# A helical minibinder against a PAS fold-3 domain

A histidine stood out at the binding site of this PAS fold-3 domain-containing protein, offering a ring that can form hydrogen bonds among the hydrophobic side chains of one helix.

Target sequence: MHFVMTQHLPTTPDTDSRSQLRATINLSGSIVSLDGAWHQQLGWPAEGLLDTIFVTHVYPDDLEHVISAIHLAVSNEQPVRFRCRYSHYNNSYLPINWQAHFKLDTLYIELIGLLAR

Starting minibinder, 90 residues: QLEKAREKLLNKIIKVKAALDKFFERFNKLIKEYAKEAKEAGYRDEPMEEIRRKLQKELRPEAEEIEEEAKKALKELKKEKKELEKKLKQ

Predicted complex (target, then binder):
């Protein structure tokens, strides 16, 4: 039923926004704000992630390329995409496709994630 | 005049990026140790919480120093940008 209606609607930011994981981190890597589907998709209450370092919730074997991608985003000031397994609140891991975008005027890194299929 | 102000701003941004490069090099070294500890703990909940807190404690003070340096450079950038805009206003 919903799939038929989706064919007549453009893929919109609202649909992506409802399923998106959004985080803003500072240069120390600490999460300063969260928005989007963190509870619905990964079971996190908001207070469970705020003021933690974003990458400490990444599956350890994925950490090296995640940090490299974030470093590249800061260095080039261009959006960088990467994929990693990220912790669910129940301590399992789910694959997420991420985009990181460094904002020079605030010194924040904005992260947008979608569950990978 | 304007080129000299722009060059000064660019040099400050380059200095901040160099500090960030050093930070990320050290972070990569700590991550290898973190990943080893996580595998040894078998990803069990309680040991993983301690291992995450340990990494956070090792990283946070140094990252705060870099953030303070970056904030100083950004403050200078905004000040010099305002001065240039004032000269072009009328």

All structures were computed, and every change in binding was a prediction rather than a measurement.

Binder helix 1 ran along the target's P60, L63, I67, V74 and that histidine, H71. After a loop, helix 2 returned past the target's T56, I53, D51, S28 and L107. Each step was made on the best design so far, called the reference, and compared with it.

## The helix 1 face and the target's D51 loop

Step 1, I13L, left computed binding about level. On helix 1, isoleucine had only grazed the target's L104, whereas leucine packed against it, and binder K78 reached the target's D105. The added contacts brought no clear benefit, and I13 stayed.

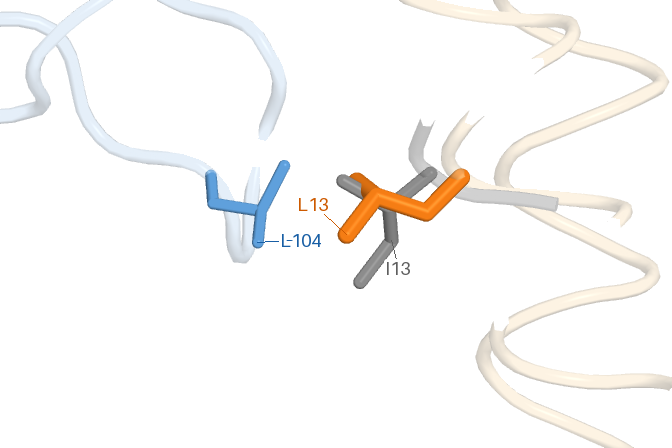
I13L beside target L104, with the old side chain gray, the new one orange and the target's residues blue. In every panel, a dashed line is a polar contact in that particular model; the text counts only contacts that most of the models share.

With F24L+Q56K in step 2, computed binding went up. On helix 1, phenylalanine had covered the target's I67, I70 and H71, and the smaller leucine settled against H71 and V74. On helix 2, lysine kept glutamine's hydrogen bond to the backbone of target D51 and its packing on I53, while adding a salt bridge to D51. Either the charge pairing or the leucine's fit could have been responsible. The pair became the new reference.

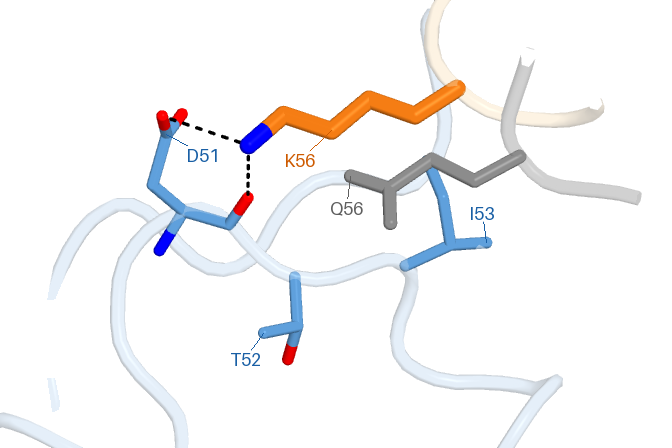
Q56K with target D51, T52 and I53.

Step 3, L20A+A35Y+L74V, was expected to hurt. Binder L20 had rested on the target's L27 and F102, but alanine only brushed V74. On helix 2, valine traded leucine's contacts with target L104 and L107 for D105. Tyrosine, late in helix 1, added packing on target P60 and L63. Shortening two hydrophobic side chains plausibly cost something, though the three effects were not separated, and the reference stood.

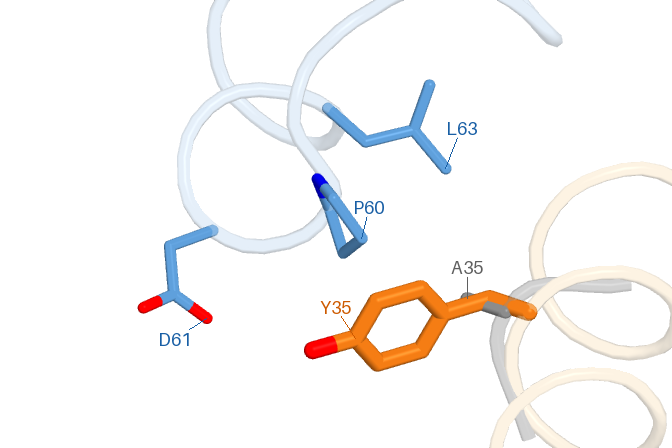
A35Y with target P60, D61 and L63.

## Around the target's L27, S28 and T56

In step 4, R60Y+A63F sent computed binding sharply down. On helix 2, R60 had formed a salt bridge with target D51, and A63 had sat against target S28. The variant could not be placed reliably, so its contacts were unknown. Losing the charge and crowding a ring into an alanine's space were both possible causes.

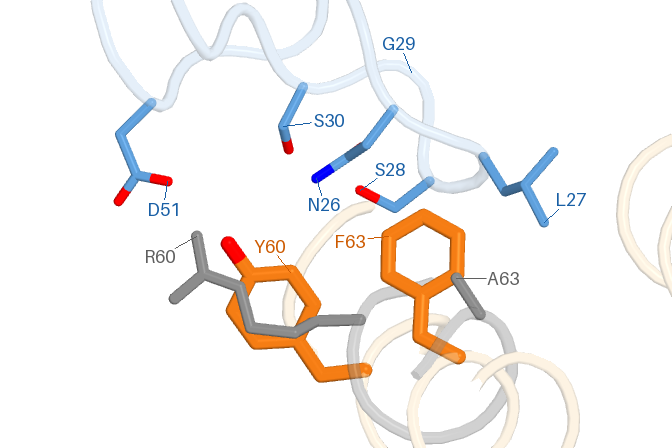
R60Y+A63F laid onto the earlier design's pose, near target N26 to S30 and D51.

Y43R+L59Q+E67D, step 5, was expected to be a much weaker binder. Y43 in the binder's loop had leaned on target P60. On helix 2, L59 had skimmed target S28 and I53, and E67 had lain against target L27. No dependable arrangement emerged for the variant, whose more polar or shorter side chains may have removed useful packing.

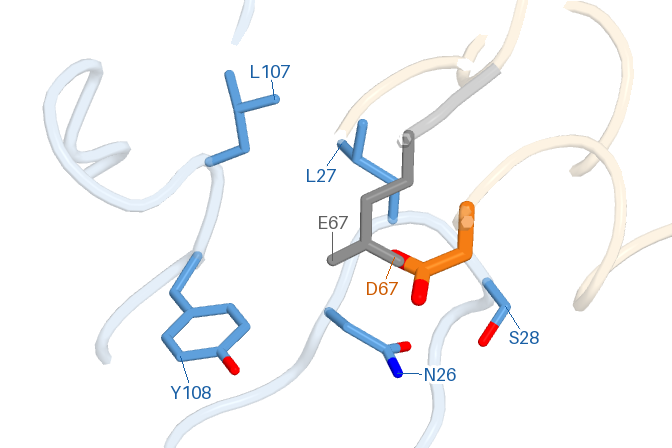
E67D among target N26, L27, S28, L107 and Y108.

Step 6, R52K+L59M, made no appreciable difference to computed binding. Lysine reproduced arginine's packing on target T56 and its hydrogen bond to that backbone, and methionine made fuller contact with target I53. Both helix 2 substitutions conserved the side chain's character, which may be why they were tolerated. Neither was carried forward.

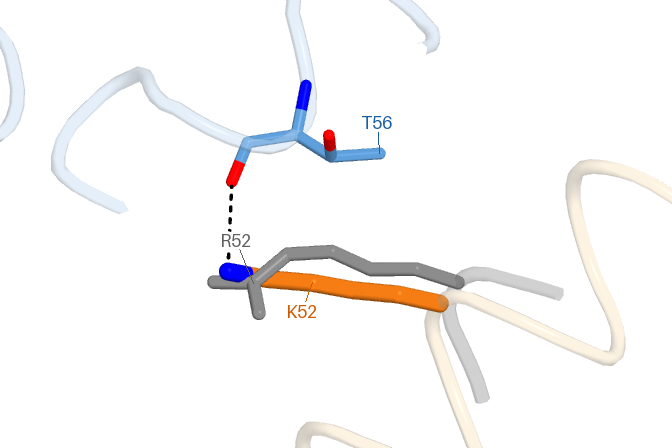
R52K next to target T56.

F27Q, alone in step 7, was expected to help. This helix 1 phenylalanine had made only glancing contact with the target's L27, S28, G29 and V55. Glutamine formed hydrogen bonds to both the backbone of target L27 and H71, and binder L59 now packed on target S28. An amide can donate and accept hydrogen bonds, so it probably suited the polar groups here better than a loosely fitted ring. Q27 entered the reference.

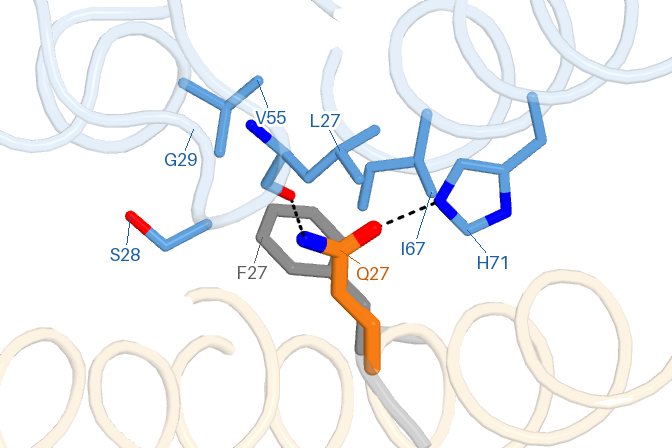
F27Q with target L27, S28, V55, I67 and H71.

Step 8 introduced K17I+N28S+R52N, and computed binding went down steeply. Binder K17 had paired with target E77, N28 had lightly touched target I67 and H71, and R52 had bonded to the backbone of target T56. The new complex was too uncertain to interpret. Isoleucine cannot form a salt bridge, however, and asparagine may have lacked the reach that arginine and lysine shared.

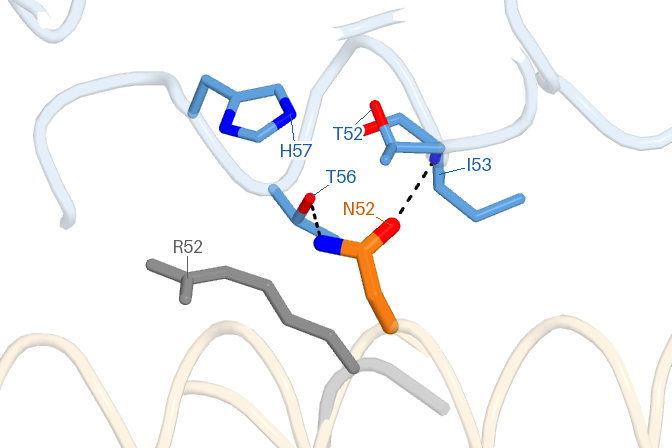
R52N near target T52, I53, T56 and H57.

F23Y+R52W+R60Y in step 9 was expected to hurt badly. On helix 1, F23 had packed against target L27, while the two arginines had engaged target T56 and D51. Again the model found no convincing placement. R60Y had now featured in two large losses, which suggested that its salt bridge mattered, although other substitutions accompanied it both times.

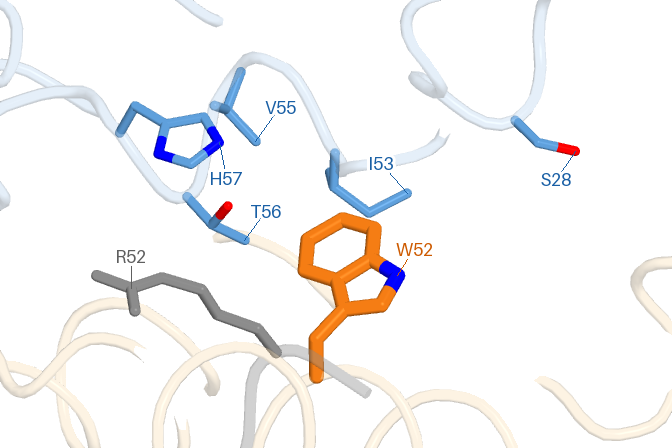
R52W with target S28, I53, V55, T56 and H57.

## Along the target's P60 to H71 helix and beside S28

Step 10 tested A35Y by itself, and computed binding went down. Alanine had scarcely reached target L63, whereas tyrosine packed on both P60 and L63. The contacts did not explain the decline.

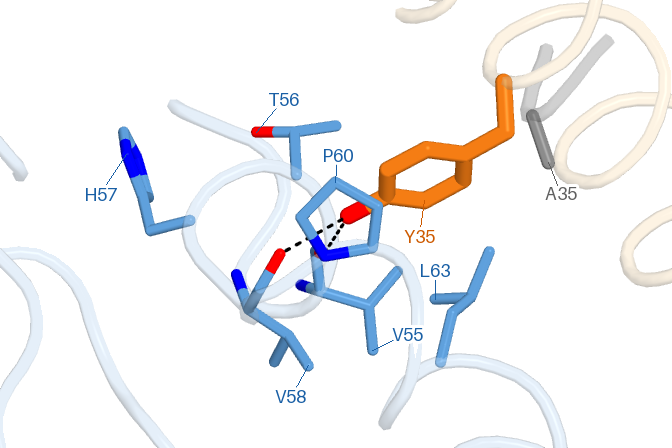
A35Y beside target V55, T56, P60 and L63.

Step 11, N28D+I31T+K78R, was expected to give a weaker binder. Aspartate stayed as marginal to target I67 and H71 as asparagine had been. Threonine kept isoleucine's contact with target I67 and added L63, and arginine, late in helix 2, bonded to the backbone of target D105 where lysine had no steady partner. Binder L59 lost its packing on target S28. Added polarity beside a hydrophobic patch may have outweighed the new bond, and the reference was unchanged.

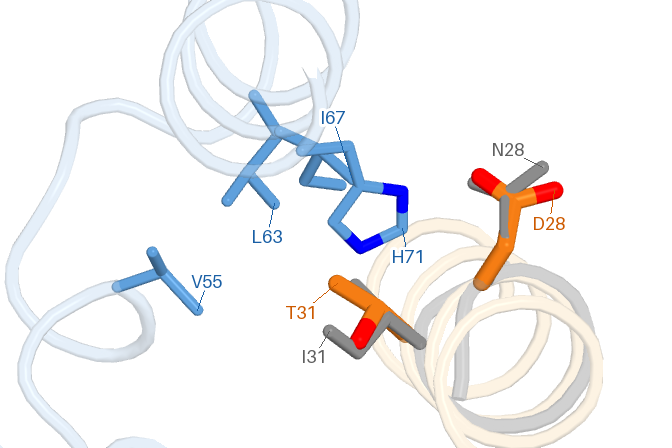
N28D+I31T with target V55, L63, I67 and H71.

After A35Y+D45Q+L77I in step 12, computed binding went up. Tyrosine again packed on target P60 and L63, but this time also bonded to the backbone of T56, as binder Y34 lost that bond. Early in helix 2, glutamine formed a hydrogen bond with target N91, which aspartate had hardly reached. Binder position 77 had no lasting contact before or after.

Helix 1 also rearranged its contacts: D21 and E25 engaged target H71 as Q27 released it, and N28 bonded to the backbone of target I67 as I31 lost its packing there. Since A35Y alone had been unfavorable, the gain apparently needed at least one of its companions. All three joined the reference.

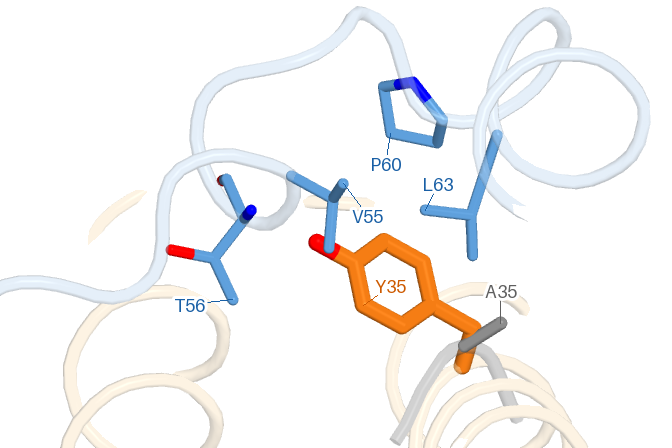
A35Y with target V55, T56, P60 and L63.

Step 13, A63L, was expected to hurt greatly. Leucine still touched target S28, as alanine had, but the binder shifted, and its D21, Q27 and N28 lost their hydrogen bonds to the target. Helix 2 probably passed too close to this loop to accommodate a larger side chain, a reading that also fitted the earlier variant containing A63F.

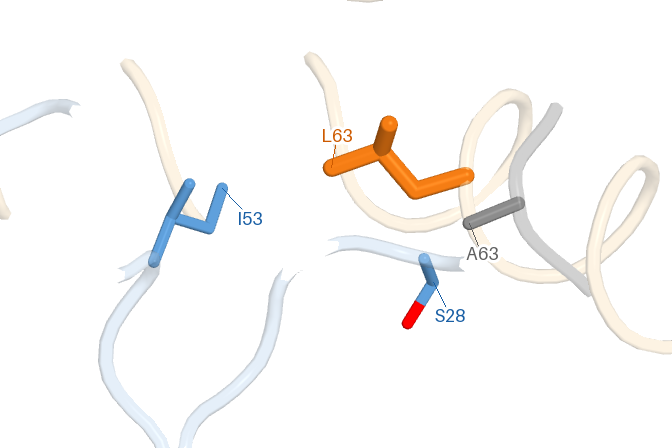
A63L near target S28 and I53, with the old binder laid onto the new pose.

## The target's E64, E77 and the F102 to Y108 stretch

K32Q in step 14 brought computed binding down. This helix 1 lysine had lain against target E64 and I67 and formed a salt bridge with E64, while neutral glutamine barely met either. Several helix 1 contacts were exchanged too, but the missing charge pair was the simplest explanation.

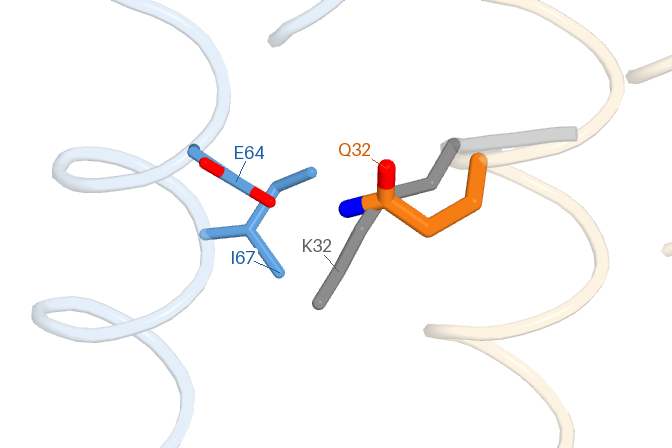
K32Q facing target E64 and I67.

K17R+K32R+E67R, step 15, was expected to be a stronger binder. The arginines at 17 and 32 preserved the salt bridges to target E77 and E64. Binder E67 had packed on target L27 and bonded to its backbone. Arginine instead bonded to the backbone of target T106 and lay along L107 and Y108, while binder A63 gained contact with target L27. That new reach was the most visible difference, though its effect was not isolated. All three substitutions were kept.

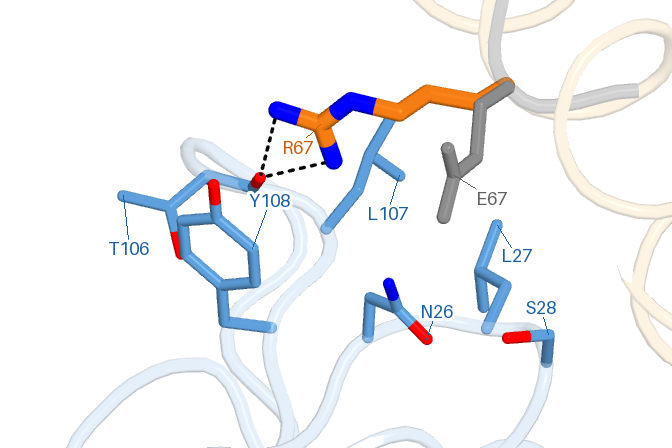
E67R among target L27, S28, T106, L107 and Y108.

In step 16, A63L+L74V drove computed binding far down. Leucine at 63 kept alanine's contact with target S28 but not L27, and valine at 74 exchanged target L104 for D105 and L107. Binder R67 lost its hold on target T106 and L107. Given step 13, crowding at position 63 could have been enough, so the valine's share remained unclear.

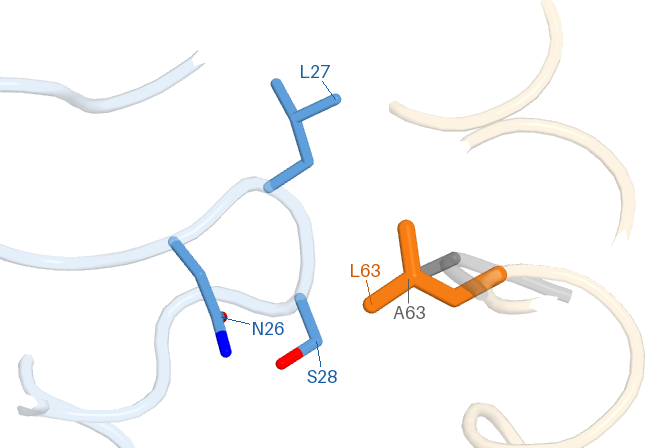
A63L against target N26, L27 and S28.

R32W, step 17, was expected to hurt severely. Tryptophan still packed on target E64 but gave up arginine's salt bridge and its contact with I67. Binder I31 gained packing, while D21, E25 and A63 lost contacts. Together with K32Q, this pointed to a need for positive charge at position 32 that bulk could not replace.

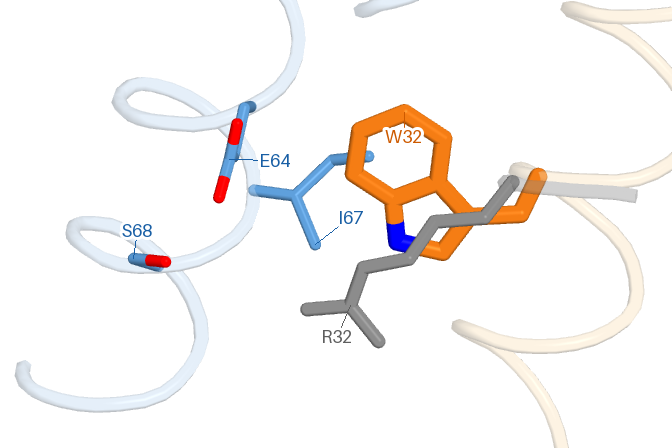
R32W with target E64, I67 and S68.

With A18K+L20A in step 18, computed binding went down by a wide margin. Binder position 18 made no steady contact in either form. L20 had packed on target F102, whereas alanine met target L27 in a shifted complex, and binder D21 lost its hydrogen bonds to target H71 and S75. Both variants containing L20A fared poorly, suggesting that leucine helped seat helix 1, though the substitution was never tried alone.

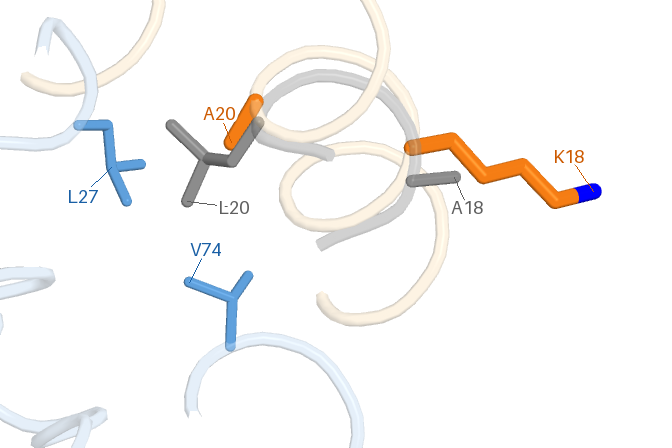
A18K+L20A near target L27 and V74, with the old binder laid onto the new pose.

## The whole interface

The best design came from step 15 and was expected to be a much stronger binder than the start, with a confidently predicted interface. It carried K17R+F24L+F27Q+K32R+A35Y+D45Q+Q56K+E67R+L77I.

Final sequence: QLEKAREKLLNKIIKVRAALDKFLERQNKLIREYYKEAKEAGYRQEPMEEIRRKLKKELRPEAEEIREEAKKALKEIKKEKKELEKKLKQ

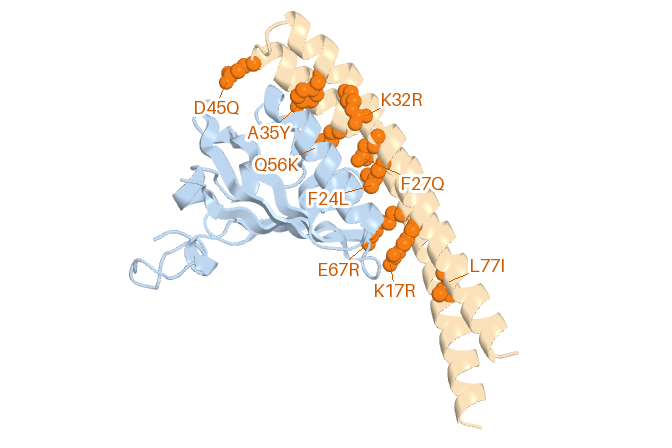
The final complex, with the target pale blue, the binder pale orange and side chains that differ from the start as orange spheres.

The predictions favored long, positively charged binder side chains opposite the target's acids: position 17 for E77, 56 and 60 for D51, and, with the most direct support, 32 for E64. Arginine or lysine at binder position 52 reached the backbone of target T56, and arginine at 67 reached that of T106. Near target H71, they favored glutamine over phenylalanine at 27, alongside binder D21 and L24. Binder L20 and L74 supplied hydrophobic packing on target F102 and L104, and binder Y35 and Y43 covered target P60, although Y35 was favored only when it arrived with Q45 and I77.

The predictions argued against enlarging binder A63 or removing the charge at 32. Less directly, from combined substitutions, they disfavored shortening L20 or L74 and placing neutral residues at 17, 52 or 60. Extra contacts alone did not reliably raise computed binding.